Changing a nanobody against a DNA ligase OB-like domain protein

The target is a DNA ligase OB-like domain-containing protein from Bradyrhizobium, possibly just one domain of it.

Target sequence: MEYANDLGHEGLVLRQRNHWIKVKPEETHDVTITGFFEGRGKHSGRLGYVTTAKGGVGSGFSDTERELLWAEAKAGRLVGQMIEVSCLEITLDGQFRHPFFVRMRPDKTVT

Starting nanobody (VHH), 113 residues: DVQLQASGGGSVQAGGSLRLSCVASQNISVFFSVGWYRQVPGSQRERVALIEEDRIDYAGSVEGRFTISRDNAKNSIYLQMNNLKPEDSAVYYCRAQFIPPYWGQGTQVTVSS

Predicted complex (target, then binder):
């Protein structure tokens, strides 16, 4: 199996005889939290997901992060915080595809 | 809420060593930065050492003498202080930043001539 990166394109293209497998590296984006929602089930009383201009982000939070973010949300300090999000791509409508929370970016949050 | 418990302060002669410990009530791997600050009465709290992502930063006055480290499995942050000088006397506070900074209650370090 030989690898090829189709330059100017969305990632690595794997070629194996008469078959193509597209391998796309994740993108990361810094986005601002615009809203939040409580979790359900085991995440009741914790953060469920946040909203951003590029869509909702509900995956990638540790249990500790869900607890701390929910406390900040209840204290009125969550909206406006900058976060780093990885995703497969941004759609033509400007929305995340497959977003995953990576970390808080207090270094990039304007206070 | 995050609670930080600092310990390990005390009195020591100049040239001596102390090791400060800070135990967090939460998993410290989630914090953007963790570190140590110090304060003498009548002055602002000053940075001593930070771990920020994968970078360590020391105040110039302590570089080469102090070493910061952390142990994520023990939710602990450490400051090894060697070759202590009287001007290192202060209350030492651990700090962890997620969104707001969280502070420990402080531990007194007193270095005698």
């Amino acid at each position: 199996m030989e690898y090829a990166n189709d330059l100017g394109h969305e990632g690595l293209v794997l070629r194996q005889r008469n078959h193509w497998i597209k391998v796309k590296p994740e993108e990361t984006h810094d986005v601002t939290i615009t809203g939040f929602f409580e979790g359900r089930g085991k995440h009741s009383g914790r953060l469920g997901y946040v909203t951003t201009a590029k869509g909702g982000v509900g995956s990638g939070f540790s249990d500790t992060e869900r607890e701390l973010l929910w406390a900040e949300a209840k204290a009125g300090r969550l909206v406006g915080q900058m976060i780093e999000v990885s995703c497969l791509e941004i759609t033509l409508d400007g929305q995340f595809r497959h977003p995953f929370f990576v970390r808080m970016r207090p270094d990039k949050t304007v206070t | 809420d995050v609670q930080l418990q600092a310990s390990g302060g005390g009195s020591v002669q100049a040239g001596g060593s102390l090791r400060l410990s800070c135990v967090a009530s939460q998993n410290i791997s989630v914090f953007f930065s963790v570190g140590w600050y110090r304060q003498v009465p009548g002055s602002q709290r000053e940075r001593v050492a930070l771990i920020e992502e994968d970078r360590i930063d020391y105040a110039g006055s302590v570089e080469g003498r102090f070493t910061i480290s952390r142990d994520n499995a023990k939710n602990s942050i450490y400051l090894q202080m060697n070759n202590l000088k009287p001007e290192d006397s202060a209350v030492y506070y651990c700090r962890a930043q997620f969104i707001p900074p969280y502070w420990g209650q402080g531990t007194q370090v007193t270095v005698s001539s």

The site on the target combines helical residues (T64, E65, E67, L68, L69, E72), strand residues (Q81, M104) and loop residues (S62, R77, L78, R105, P106, D107). Numbering runs sequentially along each chain and follows no antibody scheme. Every change is in the binder, whose recognition loops are CDR1, CDR2 and CDR3.

All structures and outcomes here are computed rather than measured, so real binding may differ. Each trial builds on the best design so far, called the baseline, and is compared with it.

1. Q: Binder Q26, in CDR1, touches target T64, while F98, in CDR3, rests against target L68, L69 and M104. Would you expect Q26K+F98L to loosen the binder's hold? A: No, the predicted hold tightens, and both changes enter the baseline. K26 forms a salt bridge with target E67 and touches L68, while L98 keeps the same hydrophobic partners. The new charge pair or a better fit for leucine could explain the gain, but their effects cannot be separated.

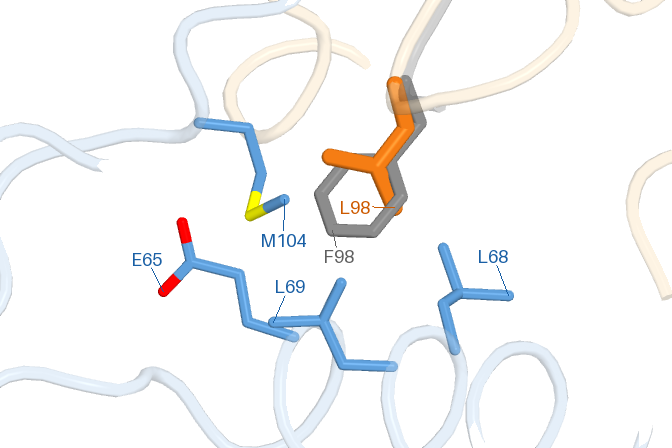
F98L beside target E65, L68, L69 and M104, with the old side chain gray, the new one orange and target residues blue. Only one of the repeated predictions is pictured each time, with dashes for its possible hydrogen bonds; the discussion ignores those that don't recur across predictions.

2. Q: In CDR3, L98 contacts target L68, L69 and M104, and Y102 hydrogen-bonds to target E72. True or false: L98I+Y102W would outperform the baseline. A: False, it is predicted to bind far worse. The model cannot place this variant reliably. Isoleucine branches closer to the backbone and tryptophan lacks tyrosine's hydroxyl, so either might upset the fit.

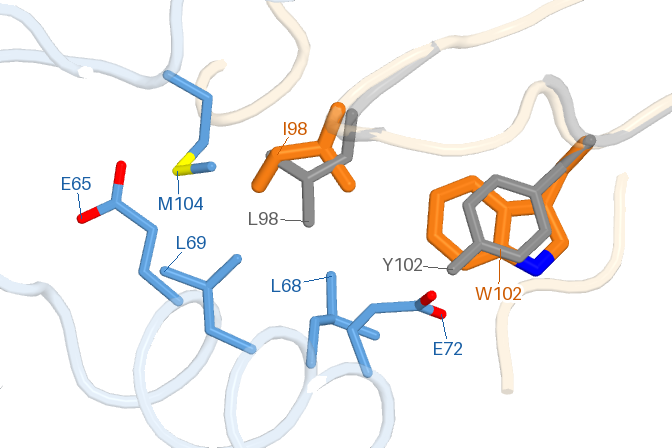
L98I+Y102W with target E65, L68, L69, E72 and M104.

3. Q: I99, in CDR3, lies against target E72, Q81 and M104. Is the I99T variant predicted to bind more strongly? A: No, it appears to bind much more weakly. No dependable binding arrangement emerges. Threonine keeps the branched shape but is smaller and more polar, which suggests that hydrophobic bulk matters here.

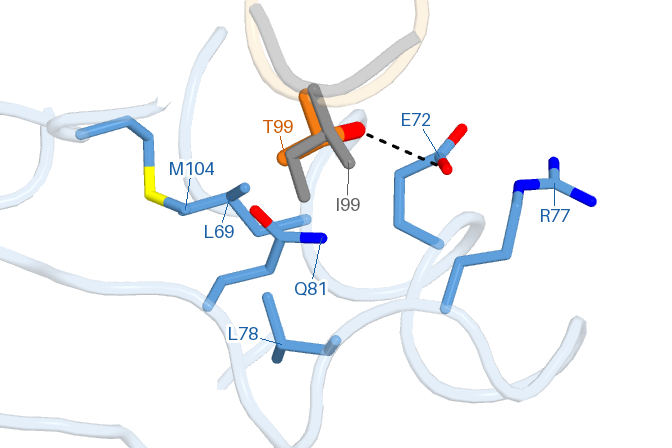
I99T among target residues including E72, Q81 and M104.

4. Q: F32, in CDR1, touches target P106 and D107. E53, in CDR2, forms a salt bridge with target R105, close to the like charge of D107. With F32V+E53L, would the complex be more or less stable? A: Far less stable, the model predicts. The new contacts are uncertain. Losing the ring, the charge pair or both may weaken the grip on this target loop.

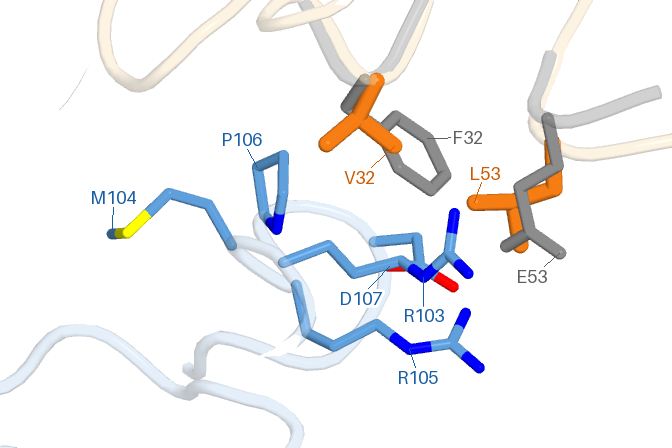
F32V+E53L alongside the target stretch from R103 to D107.

5. Q: Binder K26 pairs with target E67 and touches L68, while binder I99 meets target E72, Q81 and M104. Is K26L+I99L expected to increase affinity? A: No, a decrease is expected. L26 touches target T64 and L68 but cannot form the salt bridge, and binder N27 loses its contact with T64. L99 keeps isoleucine's partners. The losses in CDR1 are a plausible cause, though the altered shape at 99 may contribute.

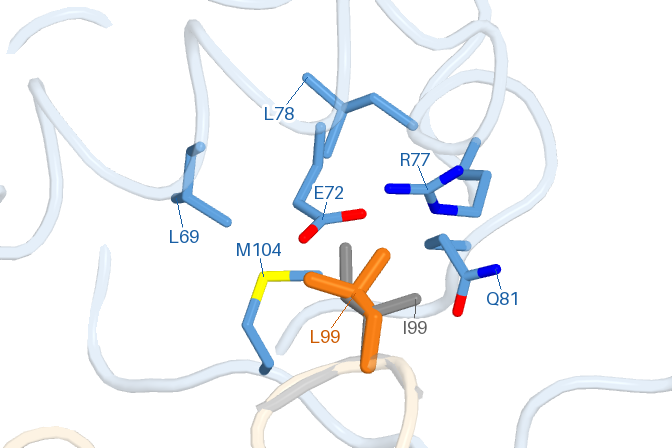
I99L with nearby target residues including E72, Q81 and M104.

6. Q: Binder F32 sits against target P106 and D107, and binder L98 against target L68, L69 and M104. How would you characterise the impact of F32L+L98F on the bound state? A: The modelled bound state is greatly destabilised. Its geometry is too uncertain to assign contacts. The starting design accommodates F98, so suspicion leans toward F32L, although this pair cannot settle it.

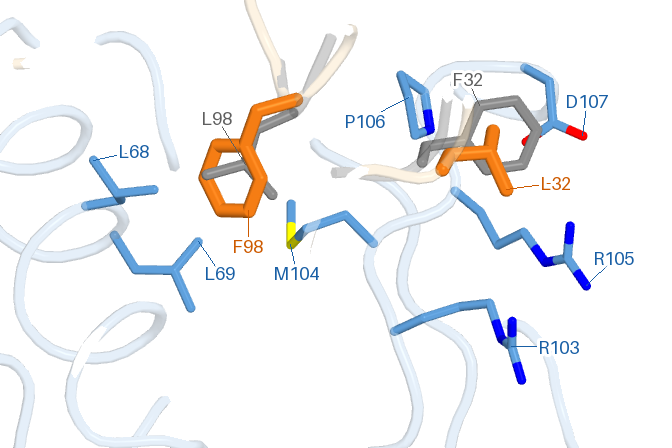
F32L+L98F with target residues including L68, L69, M104, P106 and D107.

7. Q: In CDR1, V30 touches target T64 and E65, and F32 touches target P106 and D107. Would you expect V30P+F32Y to loosen the hold? A: Yes, the predicted hold loosens sharply. The binder has no convincing placement. Proline restricts the backbone and might reshape CDR1, while tyrosine adds a hydroxyl that needs room and a polar partner.

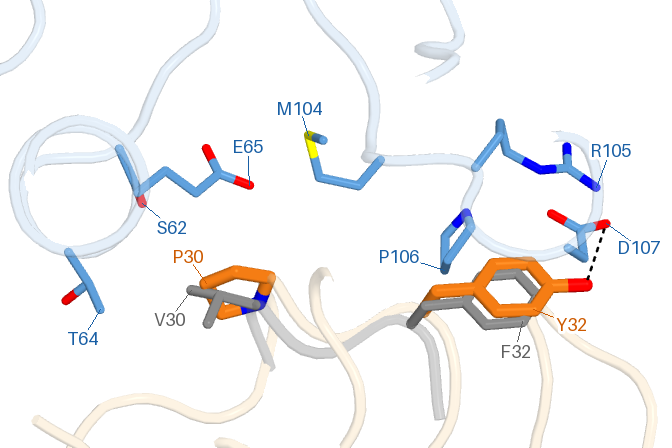
V30P+F32Y near target residues including T64, E65, P106 and D107.

8. Q: Binder L98 covers target L68, L69 and M104, and binder Y102 makes a hydrogen bond with target E72. True or false: L98N+Y102P would bind better than the baseline. A: False, it is predicted to fall far short. The model offers no trustworthy contacts. Asparagine brings a polar amide to a greasy patch and proline cannot supply tyrosine's hydrogen bond, so both may be costly.

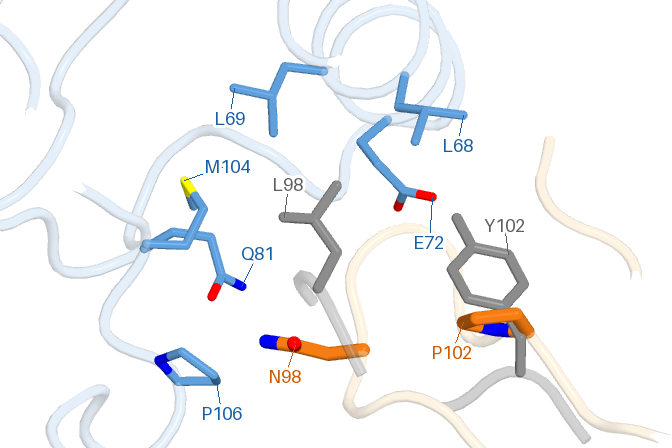
L98N+Y102P overlaid on the baseline's pose, with target residues including L68, L69, E72 and M104.

9. Q: The ring of binder F32 meets target P106 and D107, while binder L98 meets target L68, L69 and M104. Is F32Y+L98S predicted to bind more strongly? A: No, it appears to bind far more weakly. How it would sit is unclear. Small, polar serine probably covers the hydrophobic patch poorly. Tyrosine again comes with a second change, so its own effect is unknown.

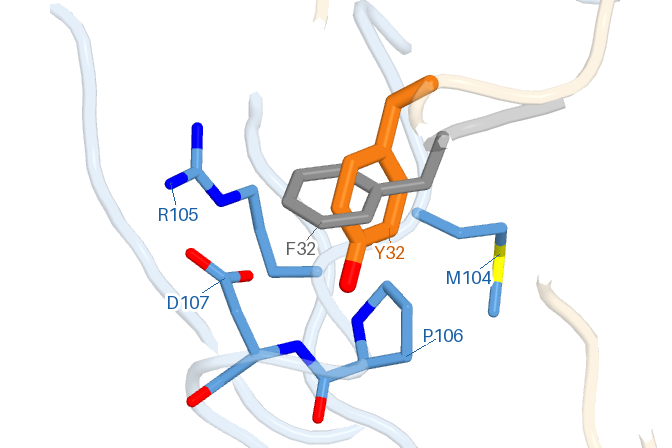
F32Y superimposed on the baseline's pose, beside target M104, R105, P106 and D107.

10. Q: Binder F32 leans on target P106 and D107. If F32L alone went in, would the complex be more or less stable? A: Much less stable in the prediction. No reliable arrangement is found. Leucine is also hydrophobic, so the size or flat face of phenylalanine seems to matter. This change could by itself account for the loss in trial 6.

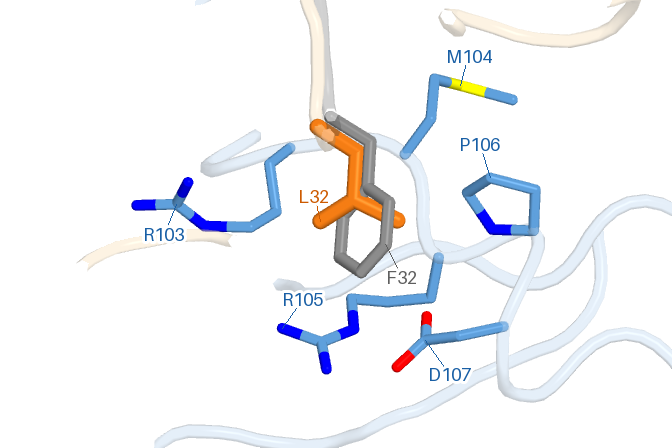
F32L next to target R103, M104, R105, P106 and D107.

11. Q: Binder L98 nestles against target L68, L69 and M104. Is L98R expected to raise affinity? A: No, a large decrease is expected. The variant's contacts cannot be established. Burying a charge among nonpolar side chains means stripping away its water with little in return, which is a likely reason.

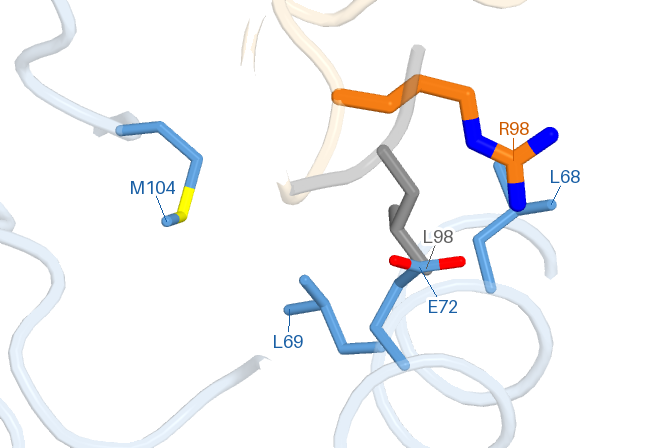
L98R with target L68, L69, E72 and M104.

12. Q: Binder K26 pairs with target E67 and touches L68, and binder E53 pairs with target R105 near D107. What does K26Q+E53Y do to the bound state? A: The modelled bound state is destabilised. Q26 returns to target T64, Y53 rests on target R103, and binder N27 loses touch with T64. Both salt bridges disappear, which probably outweighs any relief from removing a negative charge near D107.

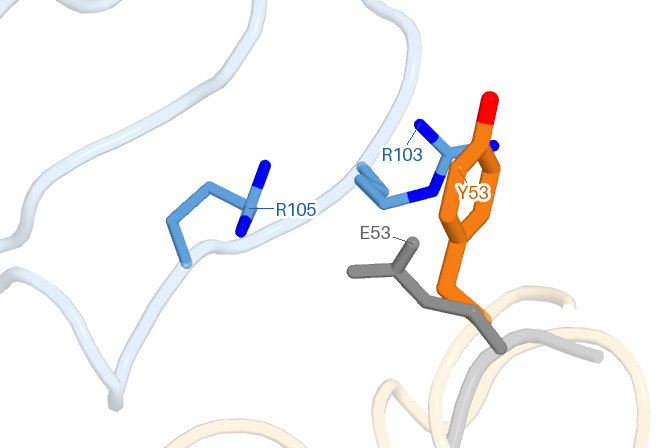
E53Y beside target R103 and R105.

13. Q: Binder I99 contacts target E72, Q81 and M104. Would you expect I99K to loosen the hold? A: Yes, it is predicted to loosen greatly. Lysine might in principle pair with E72, but no credible binding geometry results. As with threonine, the likely problem is the loss of a compact hydrophobic side chain next to M104.

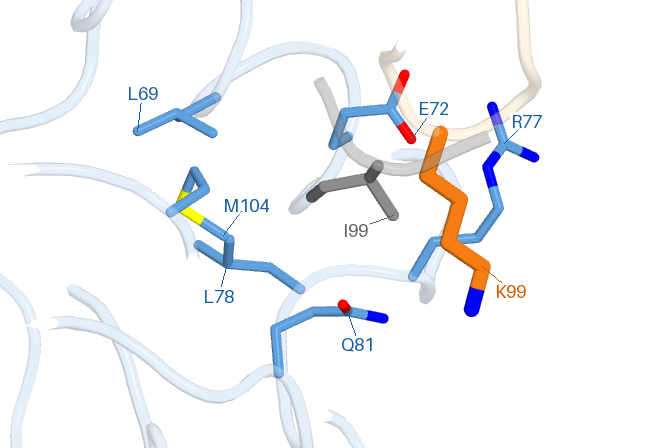
I99K laid onto the baseline's pose, with target residues including E72, Q81 and M104.

14. Q: Binder E53 bridges to target R105 near D107, and binder I99 touches target E72, Q81 and M104. True or false: E53W+I99T would outperform the baseline. A: False, its computed binding is far poorer. Its position on the target is unresolved. I99T alone already causes a large loss, and tryptophan does not rescue it. That says little about E53W by itself.

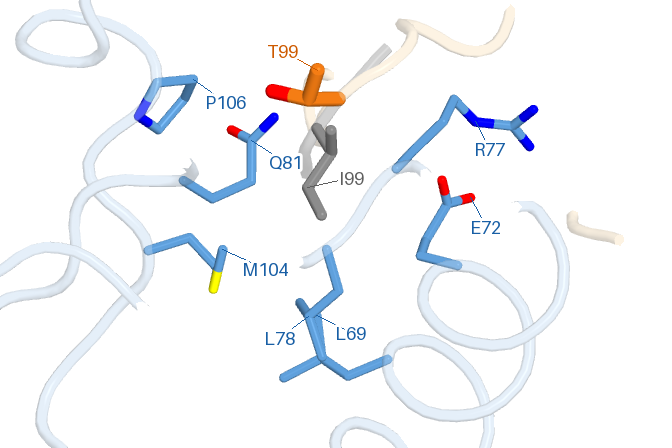
I99T overlaid on the baseline's pose, among target residues including L69, E72, Q81 and M104.

15. Q: P100, in CDR3, rests against target E72. Is the P100R variant predicted to bind more strongly? A: Yes, it appears to bind more strongly, and P100R joins the baseline. R100 forms a salt bridge with E72 and lies against target R77, despite their shared positive charge. The new attraction and packing seem to outweigh that repulsion.

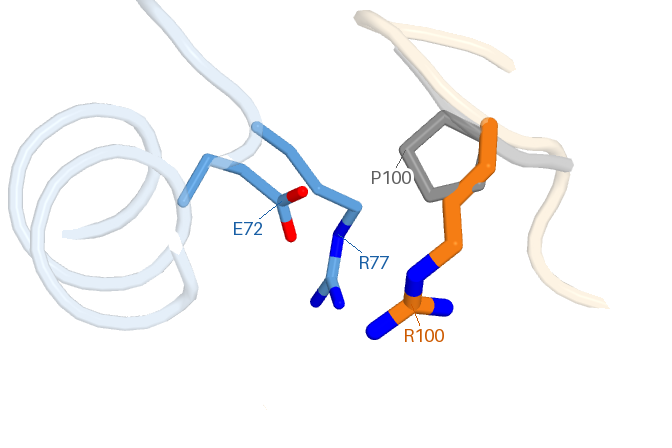
P100R with target E72 and R77.

16. Q: D54, in CDR2, makes no consistent contact with the target, while Q97, in CDR3, touches target P106. Would D54G+Q97L make the complex more or less stable? A: More stable, according to the model, and both changes are kept. L97 still touches P106, and G54 has no lasting target contact either. Leucine may suit proline's nonpolar ring better than glutamine does. D54G could also contribute, though the contacts do not show how.

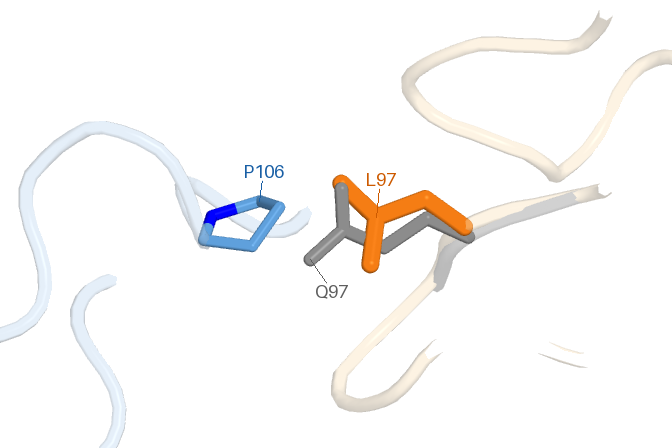
Q97L beside target P106.

The best design overall carries Q26K+D54G+Q97L+F98L+P100R. It is predicted to bind far better than the starting nanobody, and its interface is modelled with confidence.

Final sequence: DVQLQASGGGSVQAGGSLRLSCVASKNISVFFSVGWYRQVPGSQRERVALIEEGRIDYAGSVEGRFTISRDNAKNSIYLQMNNLKPEDSAVYYCRALLIRPYWGQGTQVTVSS

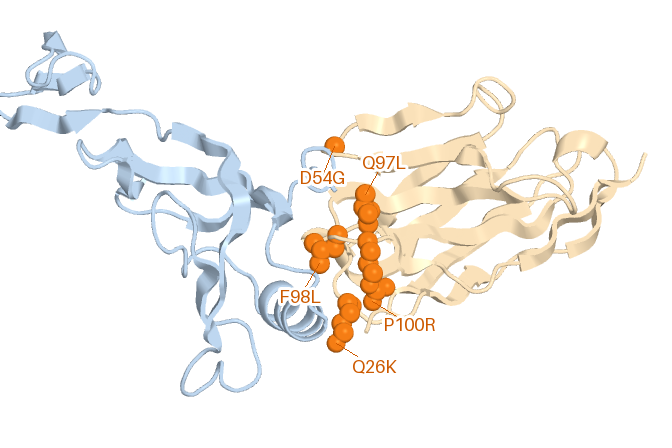
The whole final complex, with the target pale blue, the binder pale orange and side chains that differ from the start as orange spheres.

So what does this target want from a binder? The predictions favor a hydrophobic centre supplied by CDR3: L97 on target P106, L98 on target L68, L69 and M104, and I99 against target L69, E72, Q81 and M104. They also favor phenylalanine at binder position 32, against target P106 and D107. Binder V2, in the framework, and N27, V30 and F31, in CDR1, add contacts along the target helix, although none is tested alone.

Around that centre, the predictions favor complementary charges: binder K26 with target E67, binder R100 with target E72, and binder E53 with target R105. Binder Y102 adds a hydrogen bond to E72. Of these, only the benefit of R100 is isolated by a single change.

The clearest things to avoid, by these predictions, are arginine at binder position 98, threonine or lysine at 99, and leucine at 32, each very damaging on its own. Paired changes also caution, less directly, against small polar residues at 98, replacing Y102 and giving up the salt bridges at 26 and 53. The favored design keeps its central side chains nonpolar and places charges where the target offers an opposite one.